Designing a minibinder for an SseB N-terminal domain-containing protein

The target was an SseB protein N-terminal domain-containing protein from Actinomycetes.

Target sequence: MTETPETQPEQTTATDVPTGSAATLEQVLIEGKDGKAQAGEIIRTFLTSSVFFLSPEEVNDETGSVNPLTLQDNEGNPLIALFSTTENIPDDYKEHAPHAVEAPGVAIVQSITGAGVMIDAGQEHGFQISAEGVERIRTDFISPAEDAEAQS

Starting minibinder sequence: MPVKLNINFKKYRRALFRLLKLIEKRLGLDLTSKEIEEFFAKIFKGFGLPAPSDNKQMAYGMLYLLAKFDWDPEKFIKYLEKEIKKFKKR

Here is the predicted structure of the unmutated complex.
Amino acid sequence: MTETPETQPEQTTATDVPTGSAATLEQVLIEGKDGKAQAGEIIRTFLTSSVFFLSPEEVNDETGSVNPLTLQDNEGNPLIALFSTTENIPDDYKEHAPHAVEAPGVAIVQSITGAGVMIDAGQEHGFQISAEGVERIRTDFISPAEDAEAQS
Amino acid sequence: MPVKLNINFKKYRRALFRLLKLIEKRLGLDLTSKEIEEFFAKIFKGFGLPAPSDNKQMAYGMLYLLAKFDWDPEKFIKYLEKEIKKFKKR
């Protein structure tokens, strides 16, 4: 007696991702912790994803400068706290910065001055990018490659 | 020293809106929804981006690409016009 597998509907598993499928930022961060995703993959997913930062004041379309919740690394260097989902925001972080604000990852990187980021602080899959790393992302991932021979 | 984000949300929303209007007007996409998804997935792959998992990743992937084209929607749309011709020749 042969059992028929339940194949309705047909689905692609996370480990067998077809061309054109992608993982969420949180999924890629978890894979990075497990050694299944490289830093470049995490960075590119971050740049194309929604992220949330925490603000002490309400933010709207007319806001041009914000003071986001900022953490420190072990050497005291500032890291802006970012979150892949609002569900990953620890309650104590919201005490003095209660406004979760959605922004594109690329917009965050273009807008930072003098800080790194910590994505999903408080989770095992938390991912840190130094201030120098943020600058490298702007030069290596965002800036266009140009033909240097045409300029020489 | 307090850390600041100097972020202009209106700028990014306007840039994306302008780009989407140019895509509609200039590319004349007579492709099916599936073909449009395949086209942009191919574009994203060419820049090393992950395939988008939802409409937000699609929009923000386009915003990232706009940044690589110096925030110039005309420059990006001209690139897309070249690529859609290749895609249609397949």

All structures and changes in binding described here came from computation, not measurement.

1. The first mutant carried Asn6→Gln and Tyr60→Phe. The binder's loop residue Asn6 had hydrogen-bonded to target Ser65 and Ser111, while Tyr60, in its third helix, had lain against target Thr48, Ser49, Ser50, Glu102 and Pro104 and hydrogen-bonded to Glu102. Predicted affinity, compared with that of the starting design, was far lower. Gln6 kept its hydrogen bonds, but Phe60 lost contact with target Glu102. The missing hydroxyl was the likelier cause, although neither substitution was tested alone.

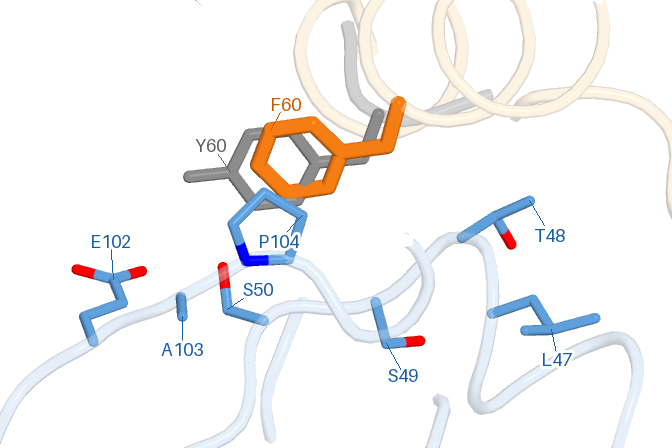
Tyr60→Phe is shown with the old side chain in gray, the new one in orange and target residues, including Thr48, Glu102 and Pro104, in blue. The close-ups each come from a single predicted structure, whose polar contacts are dashed; the discussion ignores those that don't recur across predictions.

2. Gln57→Ser and Lys68→Phe altered the starting design's third helix. Gln57 had hydrogen-bonded to target Ser49 and the Ala23 backbone, and Lys68 to the target backbone at Phe141 and Ser143. The predicted consequence was weaker binding. Ser57 made no lasting contact, and Phe68 rested against target Phe141, Pro144 and Ala145. The new packing probably did not repay the lost hydrogen bonds.

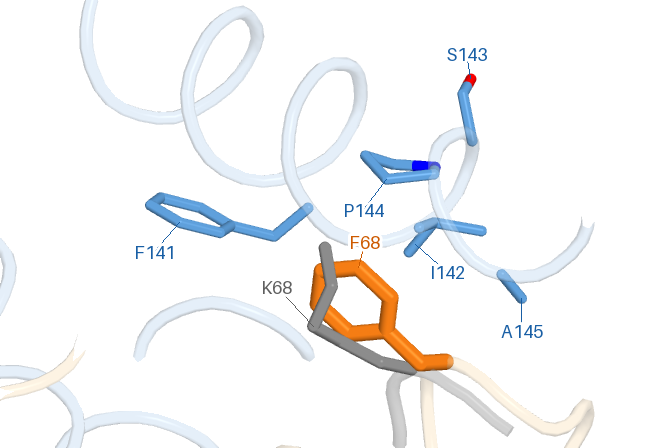
Lys68→Phe is shown beside target residues Phe141 to Ala145.

3. Lys56→Ala and Tyr64→Phe fell in the same helix. Lys56 had only grazed target Thr48, Ser50 and Glu102, whereas Tyr64 had packed against target Leu47, Phe141 and Ile142 and hydrogen-bonded to the Phe141 backbone. In the prediction, this pair seemed to hurt binding. Ala56 had no stable contact, and Phe64 kept the packing without the hydrogen bond. This again suggested a useful tyrosine hydroxyl, though removing a positive charge near target Glu102 may also have mattered.

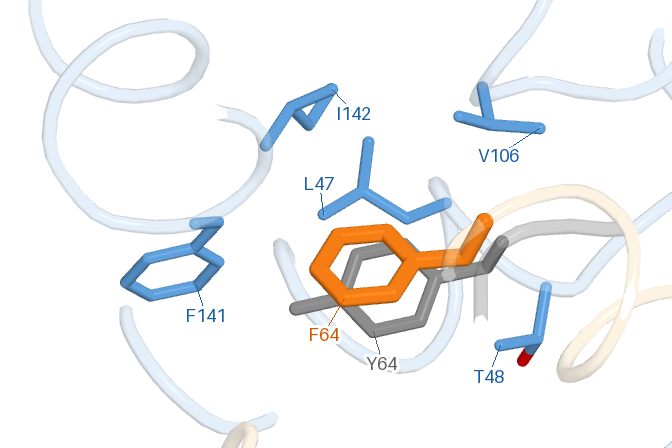
Tyr64→Phe is shown with target Leu47, Val106, Phe141 and Ile142.

4. Pro52→Val changed the loop before the third helix, and Ala67→Leu the helix itself. Pro52 had brushed target Ala22, and Ala67 had just reached target Val106, Gln110 and Ile142. Computed affinity was about the same, and the starting design was kept. Leu67 packed against those same neighbours, but binder Leu63 and Tyr64 lost their packing with target Val106 and Ile142, respectively. The larger side chain apparently just redistributed the contacts.

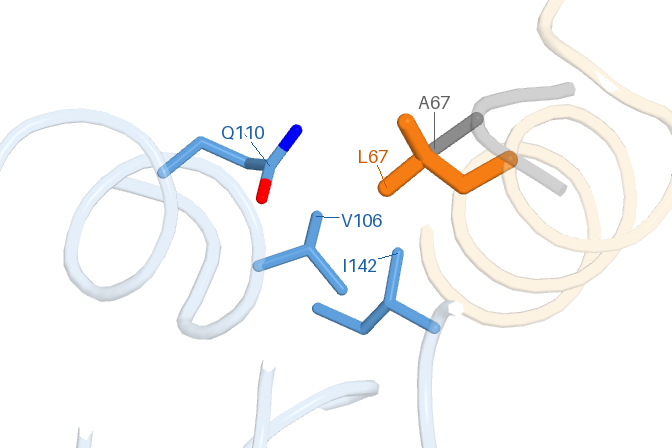
Ala67→Leu is shown with target Val106, Gln110 and Ile142.

5. The next mutant combined Glu37→Arg in the second helix with Ala51→Pro in the following loop. Glu37 had made no lasting contact, and Ala51 had lightly touched target Ser21 and Ala22. The predicted consequence was improved binding, and this became the best design so far. Pro51 settled against both target residues, binder Ser53 reached target Ala23, and binder Lys56 formed a salt bridge with target Glu102, although binder Pro50 lost its packing with target Arg44. Proline may have stiffened the loop in a useful shape. Arg37 found no partner, but its charge may have suited the acidic target.

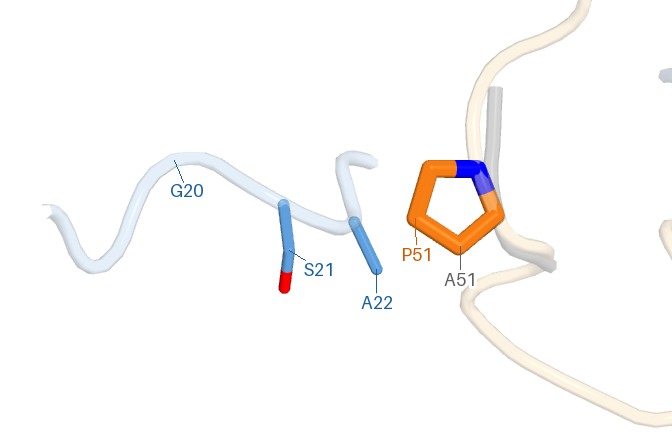
Ala51→Pro is shown with target Gly20, Ser21 and Ala22.

6. Ser53→Ala and Asn55→Arg were added to that design. Ser53, in the same loop, had rested on target Ala22 and Ala23, while Asn55, in the third helix, had no stable contact. The pair seemed to help predicted binding, and the mutant, with all four substitutions, became the best design so far. Ala53 kept the same partners, Arg55 gained none, and binder Pro50 regained target Arg44. The contacts explained little, but a methyl group plausibly suited the two target alanines, and added positive charge may have helped at a distance.

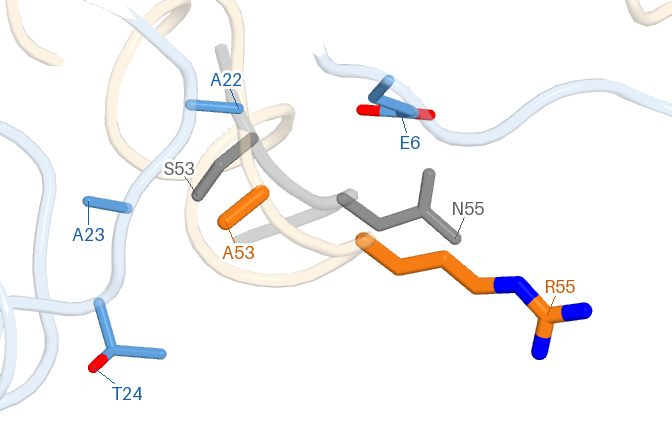
Ser53→Ala and Asn55→Arg are shown with target Glu6, Ala22, Ala23 and Thr24.

7. Phe9→Arg in the first helix was paired with Gly61→Asn in the third. Phe9 had sat among target Phe53, Val59, Val101 and Ala103, and Gly61 had grazed target Thr48. Predicted affinity, compared with that of the best design so far, was far lower. Arg9 kept only target Val101 and added a hydrogen bond to the Glu102 backbone, while Asn61 still only grazed Thr48. Putting a charge into a hydrophobic patch was probably the main cost.

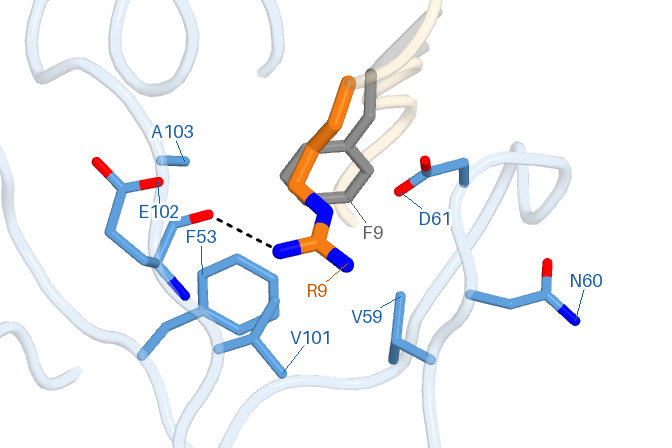
Phe9→Arg is shown with target Phe53, Val59, Val101, Glu102 and Ala103.

8. Tyr60→Asn and Leu63→Tyr changed neighbouring turns of the third helix. Tyr60 had spanned the target from Thr48 across to Glu102 and Pro104, and Leu63 had covered target Pro104 and Val106. The modelled consequence was much weaker binding. Asn60 hydrogen-bonded to target Ser50 and the Thr48 backbone but lost Glu102. Tyr63 extended to target Ala107, which binder Tyr12 no longer packed against. New polar contacts apparently could not replace the ring at position 60, and crowding by Tyr63 may have contributed.

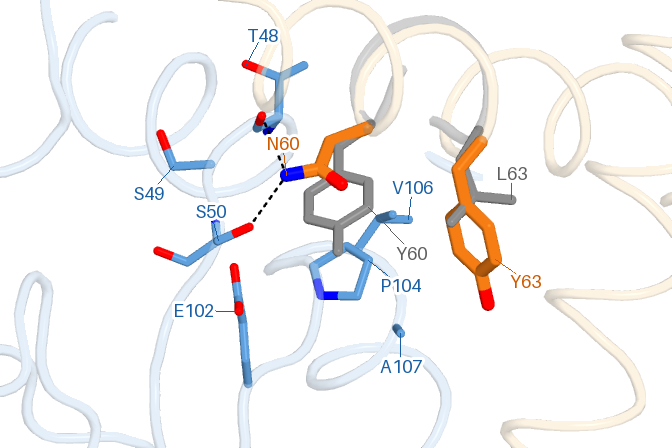
Tyr60→Asn and Leu63→Tyr are shown with target Thr48, Ser50, Glu102, Pro104, Val106 and Ala107.

9. Val3→Pro and Lys4→Thr lay in the binder's N-terminal loop. Val3 had nestled against target Thr70, Pro78, Ile80 and Ala115, while Lys4 had skimmed target Ser65 to Pro68 and Ser111. The pair seemed neutral for predicted binding and was not carried forward. Pro3 kept valine's partners, and Thr4 remained peripheral. Another compact nonpolar residue could apparently serve at position 3.

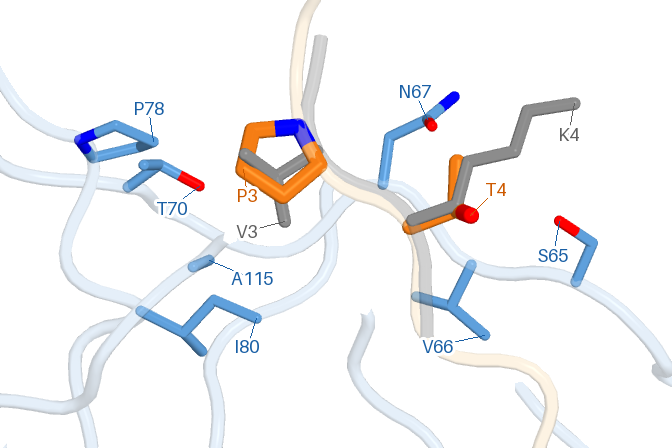
Val3→Pro and Lys4→Thr are shown with target Ser65, Asn67, Thr70, Pro78, Ile80 and Ala115.

10. Pro51→Ala came together with Tyr60→Asn. Pro51 had lain against target Ser21 and Ala22, and Tyr60 had covered target Thr48 to Ser50 and Pro104 while bonding to Glu102. Computed affinity was far below that of the best design so far. Ala51 merely brushed target Ala22, and Asn60 hydrogen-bonded along target Thr48 to Ser50 without reaching Glu102. Reduced packing at both sites probably contributed.

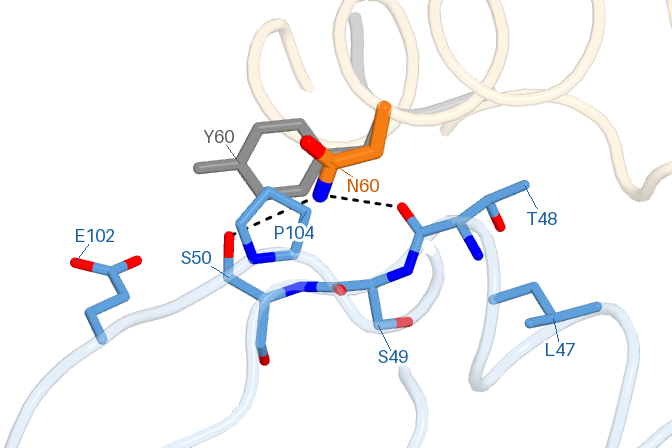
Tyr60→Asn is shown with target Leu47 to Ser50, Glu102 and Pro104.

11. This mutant carried Lys4→Arg and, in the first helix, Arg13→Phe. Lys4 had only skimmed the target around Ser65, whereas Arg13 had formed a salt bridge with target Asp61. The predicted consequence was a large loss of binding. Arg4 hydrogen-bonded to target Ser65 and Asn67, and Phe13 met target Pro104, but the binder shifted and its Phe9 lost target Phe53. The salt bridge may have helped position the helix, though either new side chain could have driven the shift.

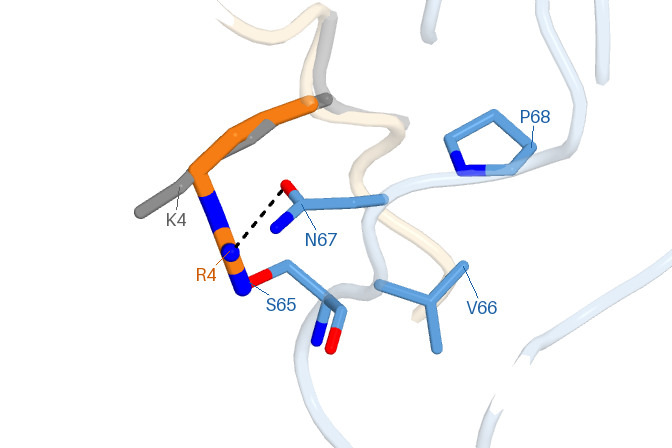
Lys4→Arg is shown with target Ser65, Val66, Asn67 and Pro68.

12. Phe9→Ala and Tyr12→Ala both lay in the first helix. Phe9 had occupied the hydrophobic patch around target Phe53, and Tyr12 had leaned on target Ala107. The pair seemed to hurt predicted binding severely. The binder could not be placed reliably, so no new contacts could be read. Removing both rings presumably left too little nonpolar surface to anchor the helix.

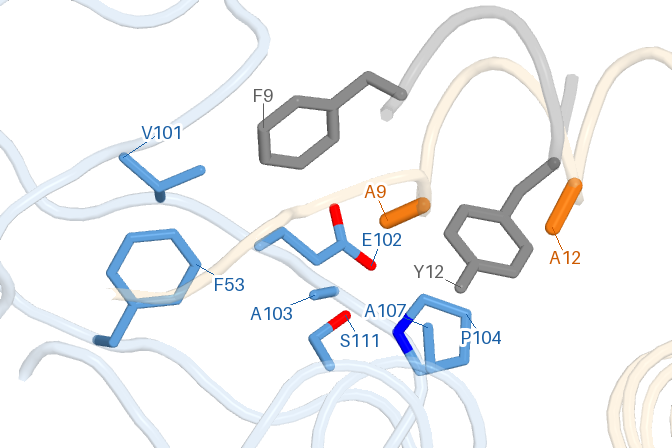
Phe9→Ala and Tyr12→Ala are shown with target Phe53, Val101, Ala103 and Ala107.

13. Leu5→Tyr was combined with Gln57→Gly. Leu5, in the N-terminal loop, had fitted among target Phe53, Val66, Pro68, Ile80, Ser111 and Ile112, its backbone bonded to that of Val66. Gln57 had hydrogen-bonded to target Ala23 and Ser49. Predicted affinity was far lower than that of the best design so far. Again, no trustworthy arrangement of the complex emerged. Tyrosine may have been too large and polar for the leucine's site, while glycine removed a bonding side chain and may have loosened the third helix.

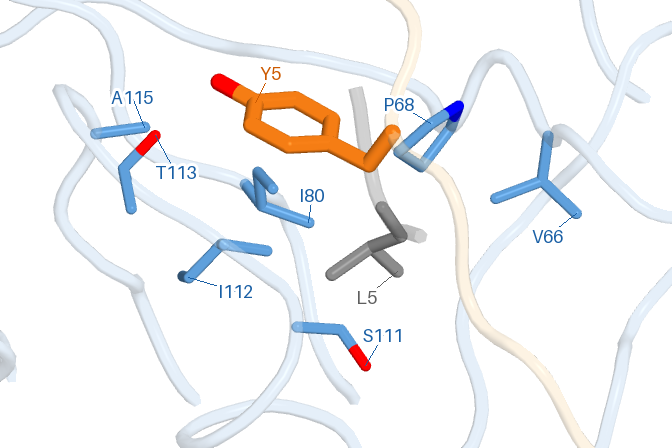
Leu5→Tyr is shown with target Val66, Pro68, Ile80, Ser111 and Ile112.

14. Ile7→Tyr and Pro50→Ala affected separate binder loops. Ile7 had touched target Ala107 and shared a backbone hydrogen bond with target Gly64, and Pro50 had rested against target Arg44. The computed consequence was much weaker binding. Tyr7 kept its contacts and spread onto target Ala103 and Pro104, which binder Phe9 and Leu63, respectively, ceased to pack against. Ala50 only grazed target Thr45. The ring probably displaced its neighbours, and the loop may have slackened without proline.

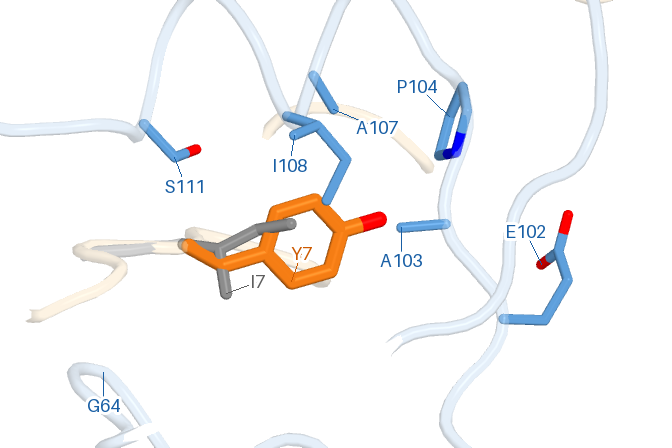
Ile7→Tyr is shown with target Gly64, Ala103, Pro104 and Ala107.

15. Pro50→Gly accompanied Tyr60→Asn. Pro50 had contacted target Arg44, and Tyr60 the target surface around Thr48, Glu102 and Pro104. These substitutions seemed to hurt modelled binding greatly. Gly50 made no lasting contact, binder Pro51 and Ala53 lost their packing with target Ala22, and Asn60 held only target Thr48 and Ser50. A more flexible loop probably compounded the loss of the ring.

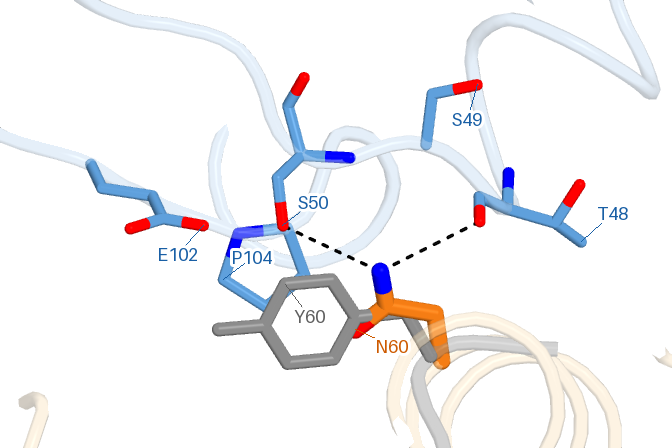
Tyr60→Asn is shown with target Thr48, Ser49, Ser50, Glu102 and Pro104.

16. Lys45→Pro and Phe69→Pro lay in the second and third helices, where neither original residue had consistently touched the target. Predicted affinity was far below that of the best design so far. Pro45 brushed target Thr19, Pro69 packed against target Ile142 and Ser143, and binder Tyr60 lost its packing with target Glu102. These contacts hardly explained so large a drop. Proline lacks the amide hydrogen used in helical bonding, so one or both helices may have been destabilized.

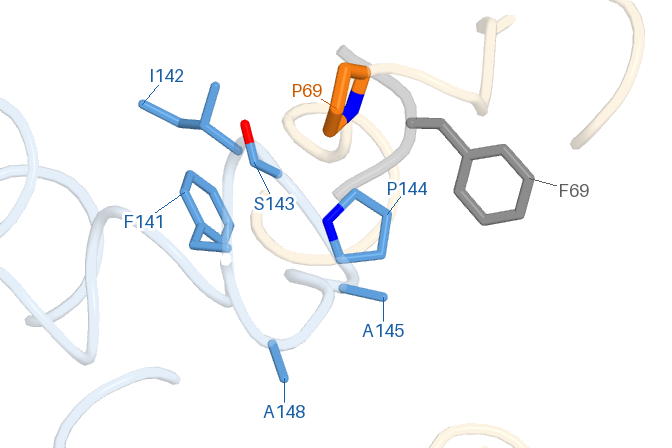
Phe69→Pro is shown with target Phe141 to Ala145 and Ala148.

17. Tyr12→Asp and Arg13→Asn changed the first helix, where Tyr12 had leaned on target Ala107 and Arg13 had paired with target Asp61. The predicted consequence was much weaker binding. Both shorter side chains scarcely reached those partners. Lost packing and the lost salt bridge were likely causes, perhaps along with a more negative helix facing an acidic target.

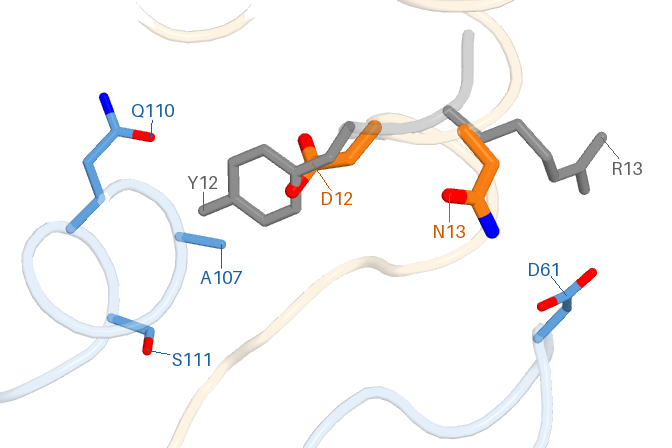
Tyr12→Asp and Arg13→Asn are shown with target Asp61, Ala107, Gln110 and Ser111.

The best design overall was the sixth mutant, carrying Glu37→Arg, Ala51→Pro, Ser53→Ala and Asn55→Arg. It was predicted to bind far better than the starting design, and its interface was modelled with confidence.

Final sequence: MPVKLNINFKKYRRALFRLLKLIEKRLGLDLTSKEIREFFAKIFKGFGLPPPADRKQMAYGMLYLLAKFDWDPEKFIKYLEKEIKKFKKR

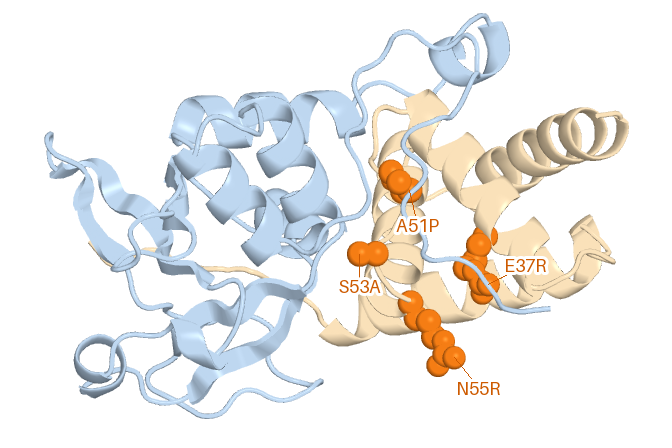
The final complex is shown with the target in pale blue, the binder in pale orange and the side chains that differ from the start as orange spheres.

The predictions favored a binder whose N-terminal loop made backbone hydrogen bonds to target Gly64, Val66 and Ser111 and presented modest nonpolar side chains: valine or proline at position 3, leucine at 5 and isoleucine at 7. In the first helix, they favored Phe9 in the hydrophobic patch around target Phe53, Tyr12 against target Ala107, and Arg13 opposite target Asp61. In the third helix, the preferred residues were Gln57 for hydrogen bonding, Leu63 over target Pro104 and Val106, and tyrosines at 60 and 64, facing target Glu102 and Phe141, with lysine at 68. The gains came with a proline-rich, nonpolar loop, its Pro51 and Ala53 against target Ser21 to Ala23, and with arginines outside the contact surface, although these two effects were never separated.

Because substitutions came in pairs, the warnings were also inferences. The predictions disfavored mutants that removed the ring at binder position 9 or 60, dropped a hydroxyl at 60 or 64, put tyrosine at 5 or 7, gave up Arg13 or Pro50, or placed prolines in helices. New contacts did not improve predicted binding when they came at the expense of these anchors.